Minibinder variants against the UPF0122 protein GX864_03605

The binder covers a mostly helical patch on the UPF0122 protein GX864_03605, from the Terrabacteria group. The target's first helix, the end of a later helix and the adjoining loops form a surface that mixes aliphatic and aromatic side chains with amides and acids.

Target sequence: MEEIILLNELYDYYGELLTEKQRFYFEKYYFENLTMQEIAEIESVSKNAVSKQLDTIVKKLKDYEDKLKLKNKKENIRKIINKLDQEVQEEIEKHL

Starting minibinder, 83 residues: GLKEEVLKGLTPKEREAYLELKRRVKENPALAKRPFVVLVFSFHKKNPGASAEELQRMAGSVVAKMRKVMKKRGIKSWAELLQ

Folding the sequences together gives this model.
């Protein structure tokens, strides 16, 4: 559960940095619930090749977050914002 | 129609999740690209004590039914099914 939530969020931030093929693999597997075997059949590759591609893609998404920290920064800012009155919260959210 | 065809044979919890998915896609069409994840989150909200495996199994069951209907009716995209 934590992994699928994390990957969904990382993909929103960094999915555009992946290649079109990498996005295809990620989306079919994580967003559409195709098995690795089903993806392998579509792409005419081995199941092992699909597994290695998915591992590479997940590693890339996590590495982007490790270097850029966009998810972490937004989460921390929102924790601070939640302590403020609503008018201030709304004005700050306009600029994030 | 398509809605009734997908609902046929689904459990009450699965039906509720499918209808919620349709509603959310109507409000935010970008969600049509990730039906499985949206269903997992919907099941998680309604079943906070359920294991990750159980939530994914339930969401997978709904997605499998959606695919079956799409194949039968010649529908090629989630967005077309969920409109």
């Amino acid at each position: 559960m934590e992994e699928i939530i994390l990957l969904n969020e990382l993909y929103d931030y960094y999915g555009e940095l992946l290649t079109e093929k990498q996005r295809f693999y990620f989306e079919k597997y994580y967003f559409e619930n195709l098995t690795m075997q089903e993806i392998a059949e579509i792409e005419s590759v081995s199941k092992n090749a699909v597994s290695k591609q998915l591992d590479t893609i997940v590693k890339k998404l996590k590495d982007y977050e490790d270097k850029l920290k966009l998810k972490n920064k937004k989460e921390n800012i929102r924790k601070i914002i939640n302590k403020l009155d609503q008018e201030v919260q709304e004005e700050i959210e306009k600029h994030l | 129609g398509l809605k009734e065809e997908v609902l046929k044979g689904l459990t009450p919890k699965e039906r509720e999740a499918y209808l919620e998915l349709k509603r959310r896609v109507k409000e935010n069409p970008a969600l049509a690209k990730r039906p499985f994840v949206v269903l997992v989150f919907s099941f998680h909200k309604k079943n906070p004590g359920a294991s990750a495996e159980e939530l994914q199994r339930m969401a997978g069951s709904v997605v499998a039914k959606m695919r079956k209907v799409m194949k039968k009716r010649g529908i090629k995209s989630w967005a077309e099914l969920l409109q």

At the outset, the binder's fourth helix lays Phe36, Val37, Val40, Phe41 and His44 across this patch. Binder Arg34 reaches from a loop to target Asn8 and Asp12, while binder Arg67 and Trp78 meet target Glu32. All structures and binding outcomes here are computed, not measured. Each variant makes one swap in the template, meaning the best design so far.

As a result of H44Q, the design gains predicted affinity. The histidine rests against target Met1, whereas the glutamine only brushes Met1 and Ile5, and binder Phe41 also loses its packing with Met1. Lighter contact does not explain a gain, though a flexible polar side chain may suit this edge of the interface. H44Q enters the template.

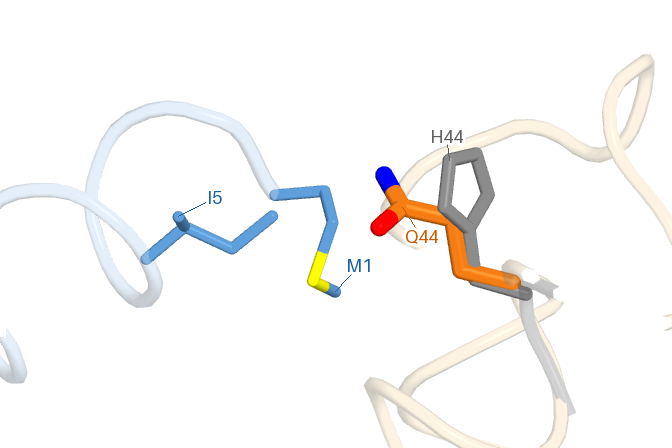
H44Q beside target Met1 and Ile5, with the old side chain gray, the new one orange and target residues blue. Throughout, dashed lines are the polar contacts of just the one model drawn; the text goes by what most predictions agree on, which may be fewer bonds.

The R67I variant is classed as strongly affinity-reducing in the prediction. Arg67, on the binder's fifth helix, donates a hydrogen bond to the backbone of target Glu32. Isoleucine has no side-chain donor and merely grazes target Glu32 and Leu34. Binder Pro35 picks up packing against Glu32, but that apparently cannot replace the bond, and Arg67 stays.

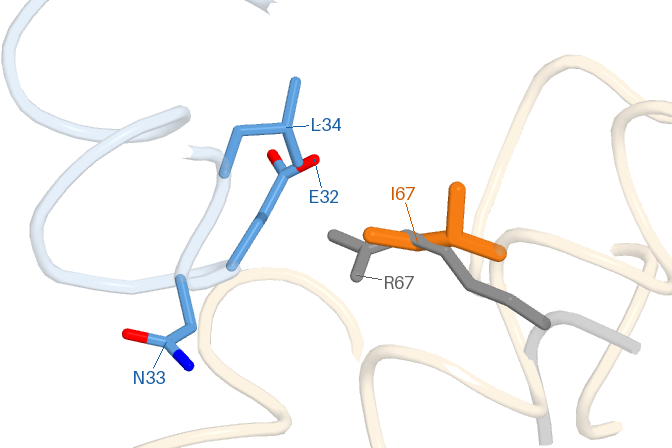
R67I with target Glu32, Asn33 and Leu34.

With R34L, predicted affinity stands far below the template's. The loop arginine hydrogen-bonds to target Asn8, forms a salt bridge with Asp12 and lies against Phe31. Leucine could supply hydrophobic contact but neither polar interaction, which may be why the binder can no longer be placed with confidence.

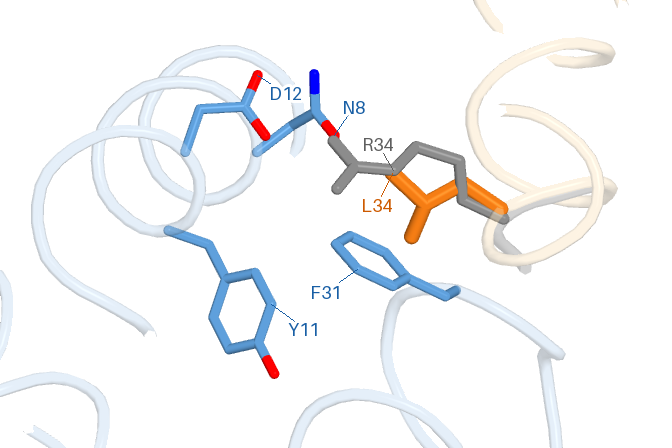
R34L laid onto the template's pose, with target Asn8, Tyr11, Asp12 and Phe31.

When P35A is tried, modelled binding drops sharply. Proline and alanine both just skim target Phe31, so the contacts offer no explanation. Pro35 sits at the start of the binder's fourth helix, where its restricted backbone may help position Arg34 and Phe36 on either side. The proline is kept.

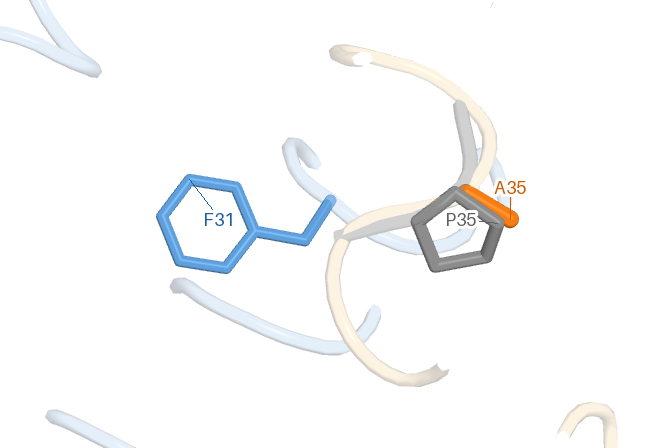
P35A next to target Phe31.

The takeaway for Q44L is that predicted binding deteriorates badly. Glutamine's light touch on target Met1 and Ile5 gives way to a leucine with no consistent partner. Although those target residues are hydrophobic, a greasier side chain on the binder finds no packing with them.

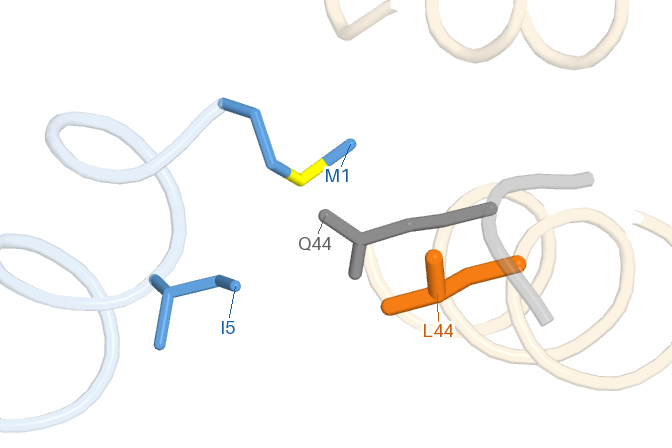
Q44L near target Met1 and Ile5.

For Q44Y, computed binding is much weaker than the template's. Tyrosine does settle against target Met1, as the original histidine does, making closer contact than glutamine. Packing on Met1 from this position therefore seems to be a poor guide to the outcome, and Gln44 remains.

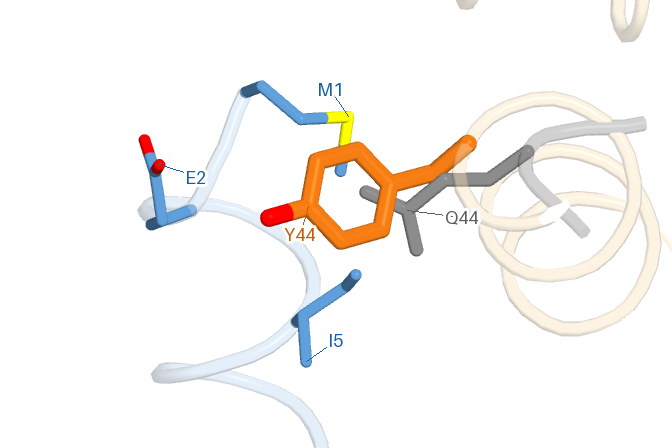
Q44Y with target Met1, Glu2 and Ile5.

As a result of F36Q, predicted affinity is essentially neither gained nor lost. Phe36, early in the binder's fourth helix, contacts target Ile4, Glu32 and Asn33, while glutamine lies against Ile4, Phe31 and Asn33. Both keep a main-chain hydrogen bond to the backbone of Phe31. Elsewhere, binder Val63 gains packing with target Asn33 and binder Leu55 loses it with Met1. The aromatic ring appears dispensable, but with no gain the template keeps Phe36.

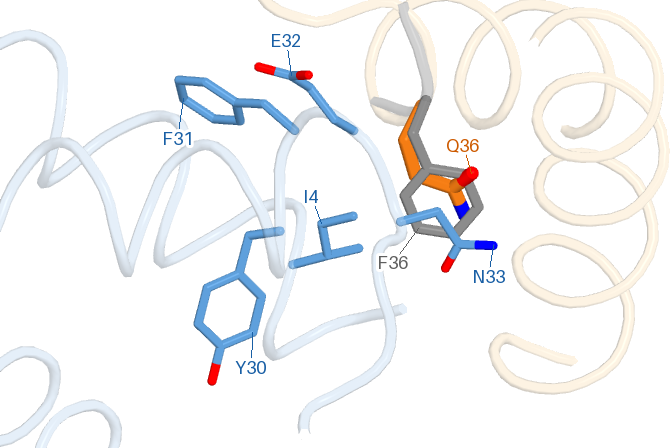
F36Q among target Ile4, Tyr30, Phe31, Glu32 and Asn33.

The model puts V37E in the strongly affinity-reducing class. Binder Val37 nestles among target Ile4, Asn8 and Phe31 in the middle of the patch, and with glutamate no reliable bound arrangement emerges. The likely cost is burying a charge in a largely hydrophobic spot, on a target that is already acidic nearby.

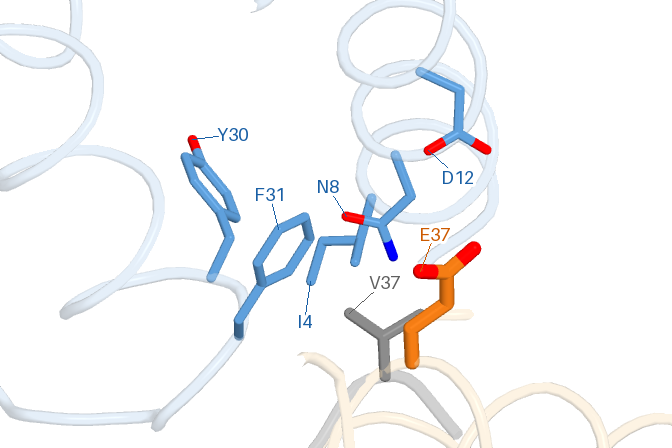
V37E with target Ile4, Asn8, Asp12, Tyr30 and Phe31.

With F41M, expected affinity improves over the template. On the binder's fourth helix, Phe41 leans on target Ile5 alone, whereas methionine reaches both Ile5 and Asn8. Binder Val40 also gains contact with Ile5, Leu55 shifts from target Met1 to Glu2, and binder Ala52 lets go of Met1. A flexible side chain plausibly lets the two helices fit together better than a rigid ring does. The template now carries H44Q/F41M.

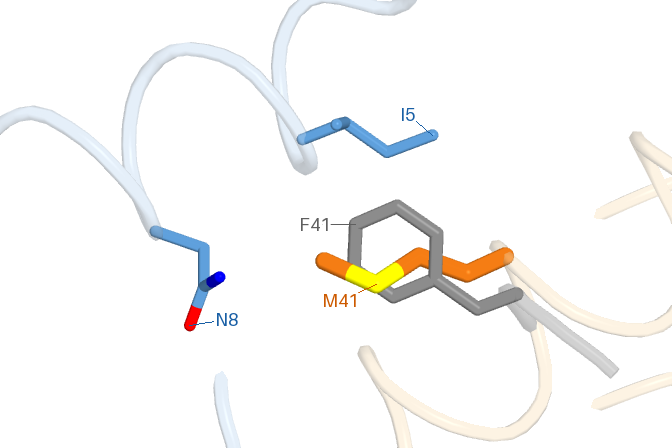
F41M beside target Ile5 and Asn8.

Trying R34M on this template, binding falls steeply according to the model. Methionine mimics arginine's long aliphatic stem, which might serve against target Phe31, but it lacks the charged tip that engages Asn8 and Asp12. The complex is not confidently predicted, suggesting that length and flexibility are not enough.

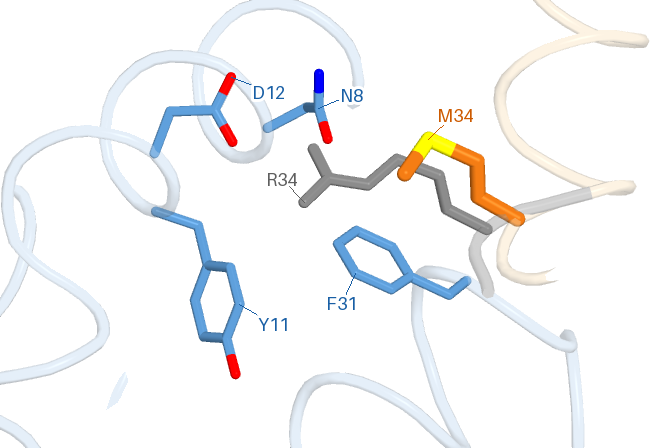
R34M with target Asn8, Tyr11, Asp12 and Phe31.

For R34W, the upshot is a large deterioration in predicted binding. Tryptophan could in principle stack on target Phe31 and donate a hydrogen bond, yet the binder's placement is again uncertain. Leucine, methionine and tryptophan all remove the positive charge facing target Asp12, which points to the salt bridge, probably together with the bond to Asn8.

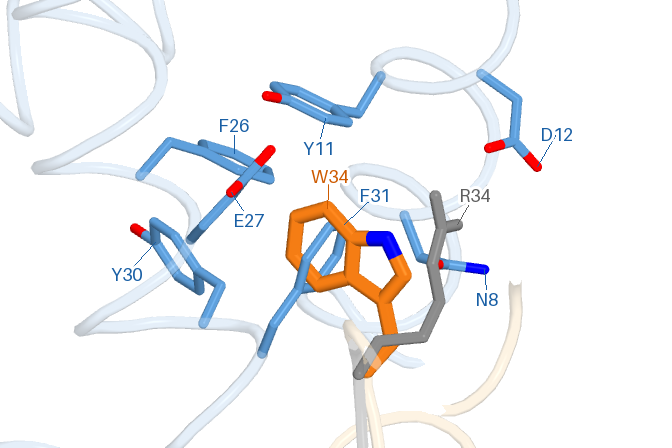
R34W laid onto the template's pose, with target residues including Asn8, Tyr11, Asp12 and Phe31.

Q44L, now in the presence of Met41, leaves computed binding far weaker than the template's. Glutamine here grazes target Glu2 and Ile5, and leucine only Ile5. Binder Val40, Ala52 and Leu55 gather on target Met1, while Val40 gives up Ile5 and Leu55 gives up Glu2. This reverses much of the rearrangement that accompanies F41M, but leucine fares poorly in both backgrounds, so that is unlikely to be the whole cause.

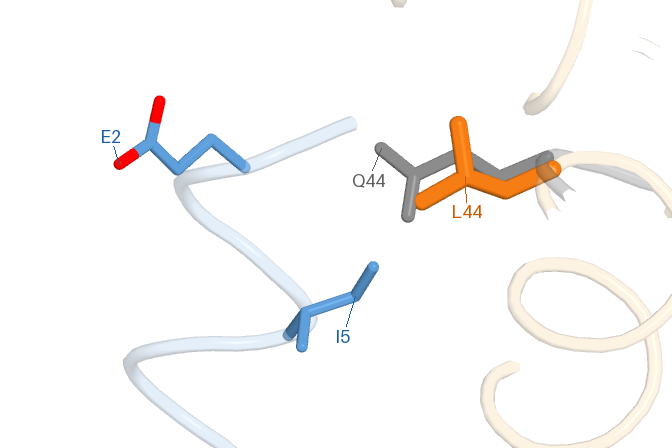
Q44L near target Glu2 and Ile5.

As a result of Q44F, a great deal of predicted affinity is lost. In place of glutamine's glancing contacts with target Glu2 and Ile5, there is no trustworthy interface to inspect. Since glutamine outperforms histidine, leucine, tyrosine and phenylalanine, I infer that this rim position prefers a flexible, easily hydrated side chain.

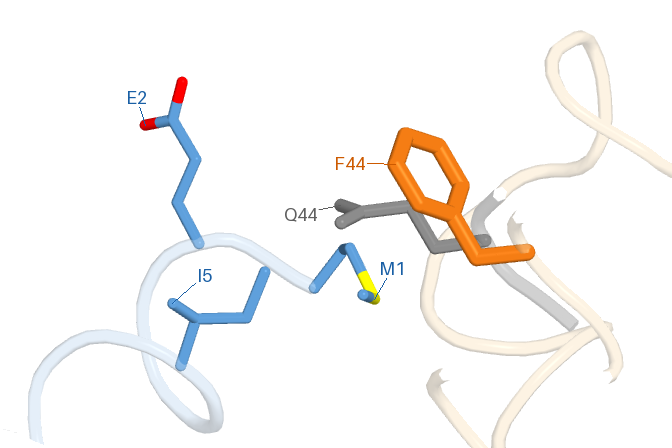
Q44F with target Met1, Glu2 and Ile5.

K33M ranks as strongly affinity-reducing in the calculation. Lys33, on the binder's third helix, makes only faint contact with target Phe31 and Glu32, yet the methionine variant has no well-defined docking. The direct contacts do not account for this. Lysine may contribute longer-range attraction to the acidic target, or help the binder hold its local shape.

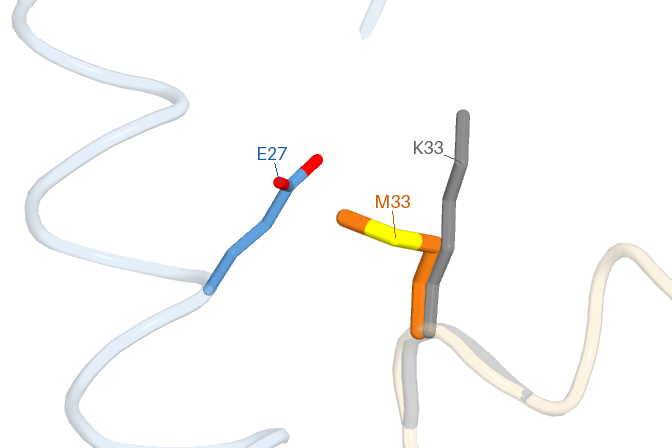
K33M laid onto the template's pose, with target Glu27.

With V63S, modelled affinity is diminished relative to the template. Val63, on the binder's fifth helix, sits lightly against target Glu32 and Asn33, and serine makes a hydrogen bond to Asn33. Binder Arg67 adds a bond to the Asn33 backbone and a salt bridge to target Glu38, and binder Gln56 meets target Ile4. However, binder Phe36, Val37 and Met41 lose packing with target Phe31, Ile4 and Asn8, respectively. The new polar contacts seem not to repay the looser seating of the fourth helix.

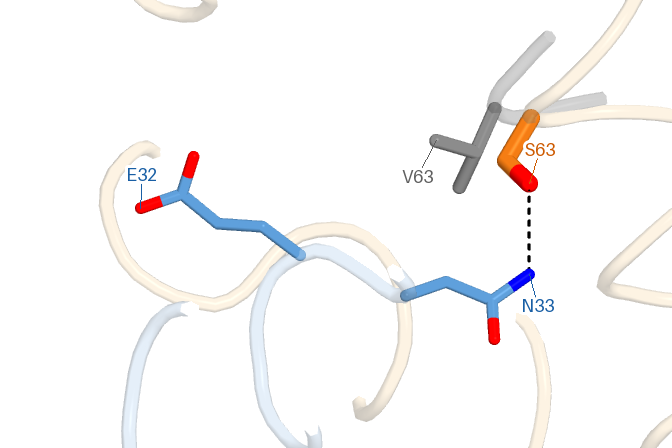
V63S beside target Glu32 and Asn33.

When F36I is tried, binding drops markedly in the model. Isoleucine retains the backbone hydrogen bond and the packing with target Phe31, Glu32 and Asn33, but no longer reaches Ile4. Binder Met41 also loses target Asn8, and Leu55 loses Glu2. Because glutamine is tolerated here and does reach Ile4, the trouble may be isoleucine's shorter, beta-branched shape.

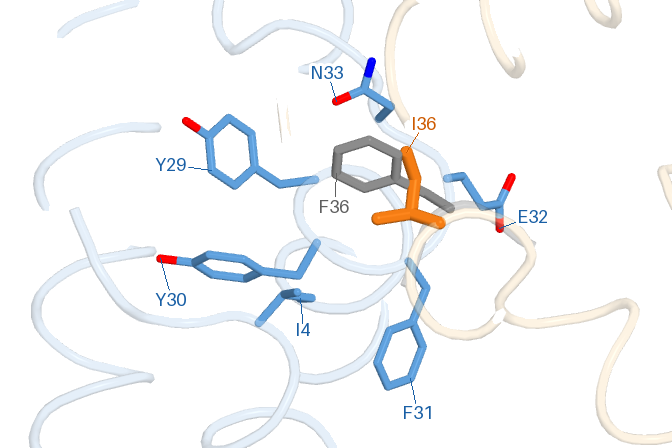
F36I among target Ile4, Tyr29, Tyr30, Phe31, Glu32 and Asn33.

The best design overall is H44Q/F41M, which is predicted to bind far better than the starting design and has a confidently modelled interface.

Final sequence: GLKEEVLKGLTPKEREAYLELKRRVKENPALAKRPFVVLVMSFQKKNPGASAEELQRMAGSVVAKMRKVMKKRGIKSWAELLQ

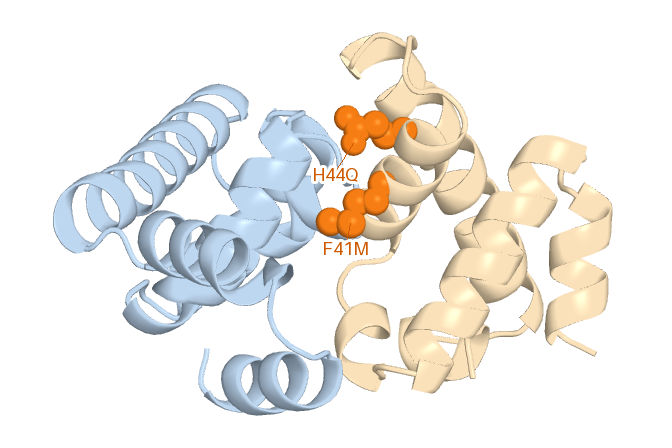
The final complex, with the target pale blue, the binder pale orange and the H44Q/F41M side chains as orange spheres.

The predictions favor a binder that seats its fourth helix against target Ile4, Ile5, Asn8 and Phe31, using compact hydrophobic residues at 37 and 40 and methionine in preference to phenylalanine at 41. Binder position 36 bonds through its backbone to target Phe31 and accepts phenylalanine or glutamine, both long enough to reach Ile4. Around this core, the favored design keeps Arg34 for target Asn8 and Asp12, Arg67 and Trp78 for target Glu32, and Leu55 against target Glu2, although positions 40, 55 and 78 are never varied.

The predictions also favor keeping binder Lys33, Pro35, Gln44 and Val63, however little they touch the target. The things to avoid are hydrophobic replacements for the basic residues at 33, 34 and 67, an acid at 37, isoleucine at 36, leucine or an aromatic ring at 44, and extra hydrogen bonds that come at the expense of the central packing.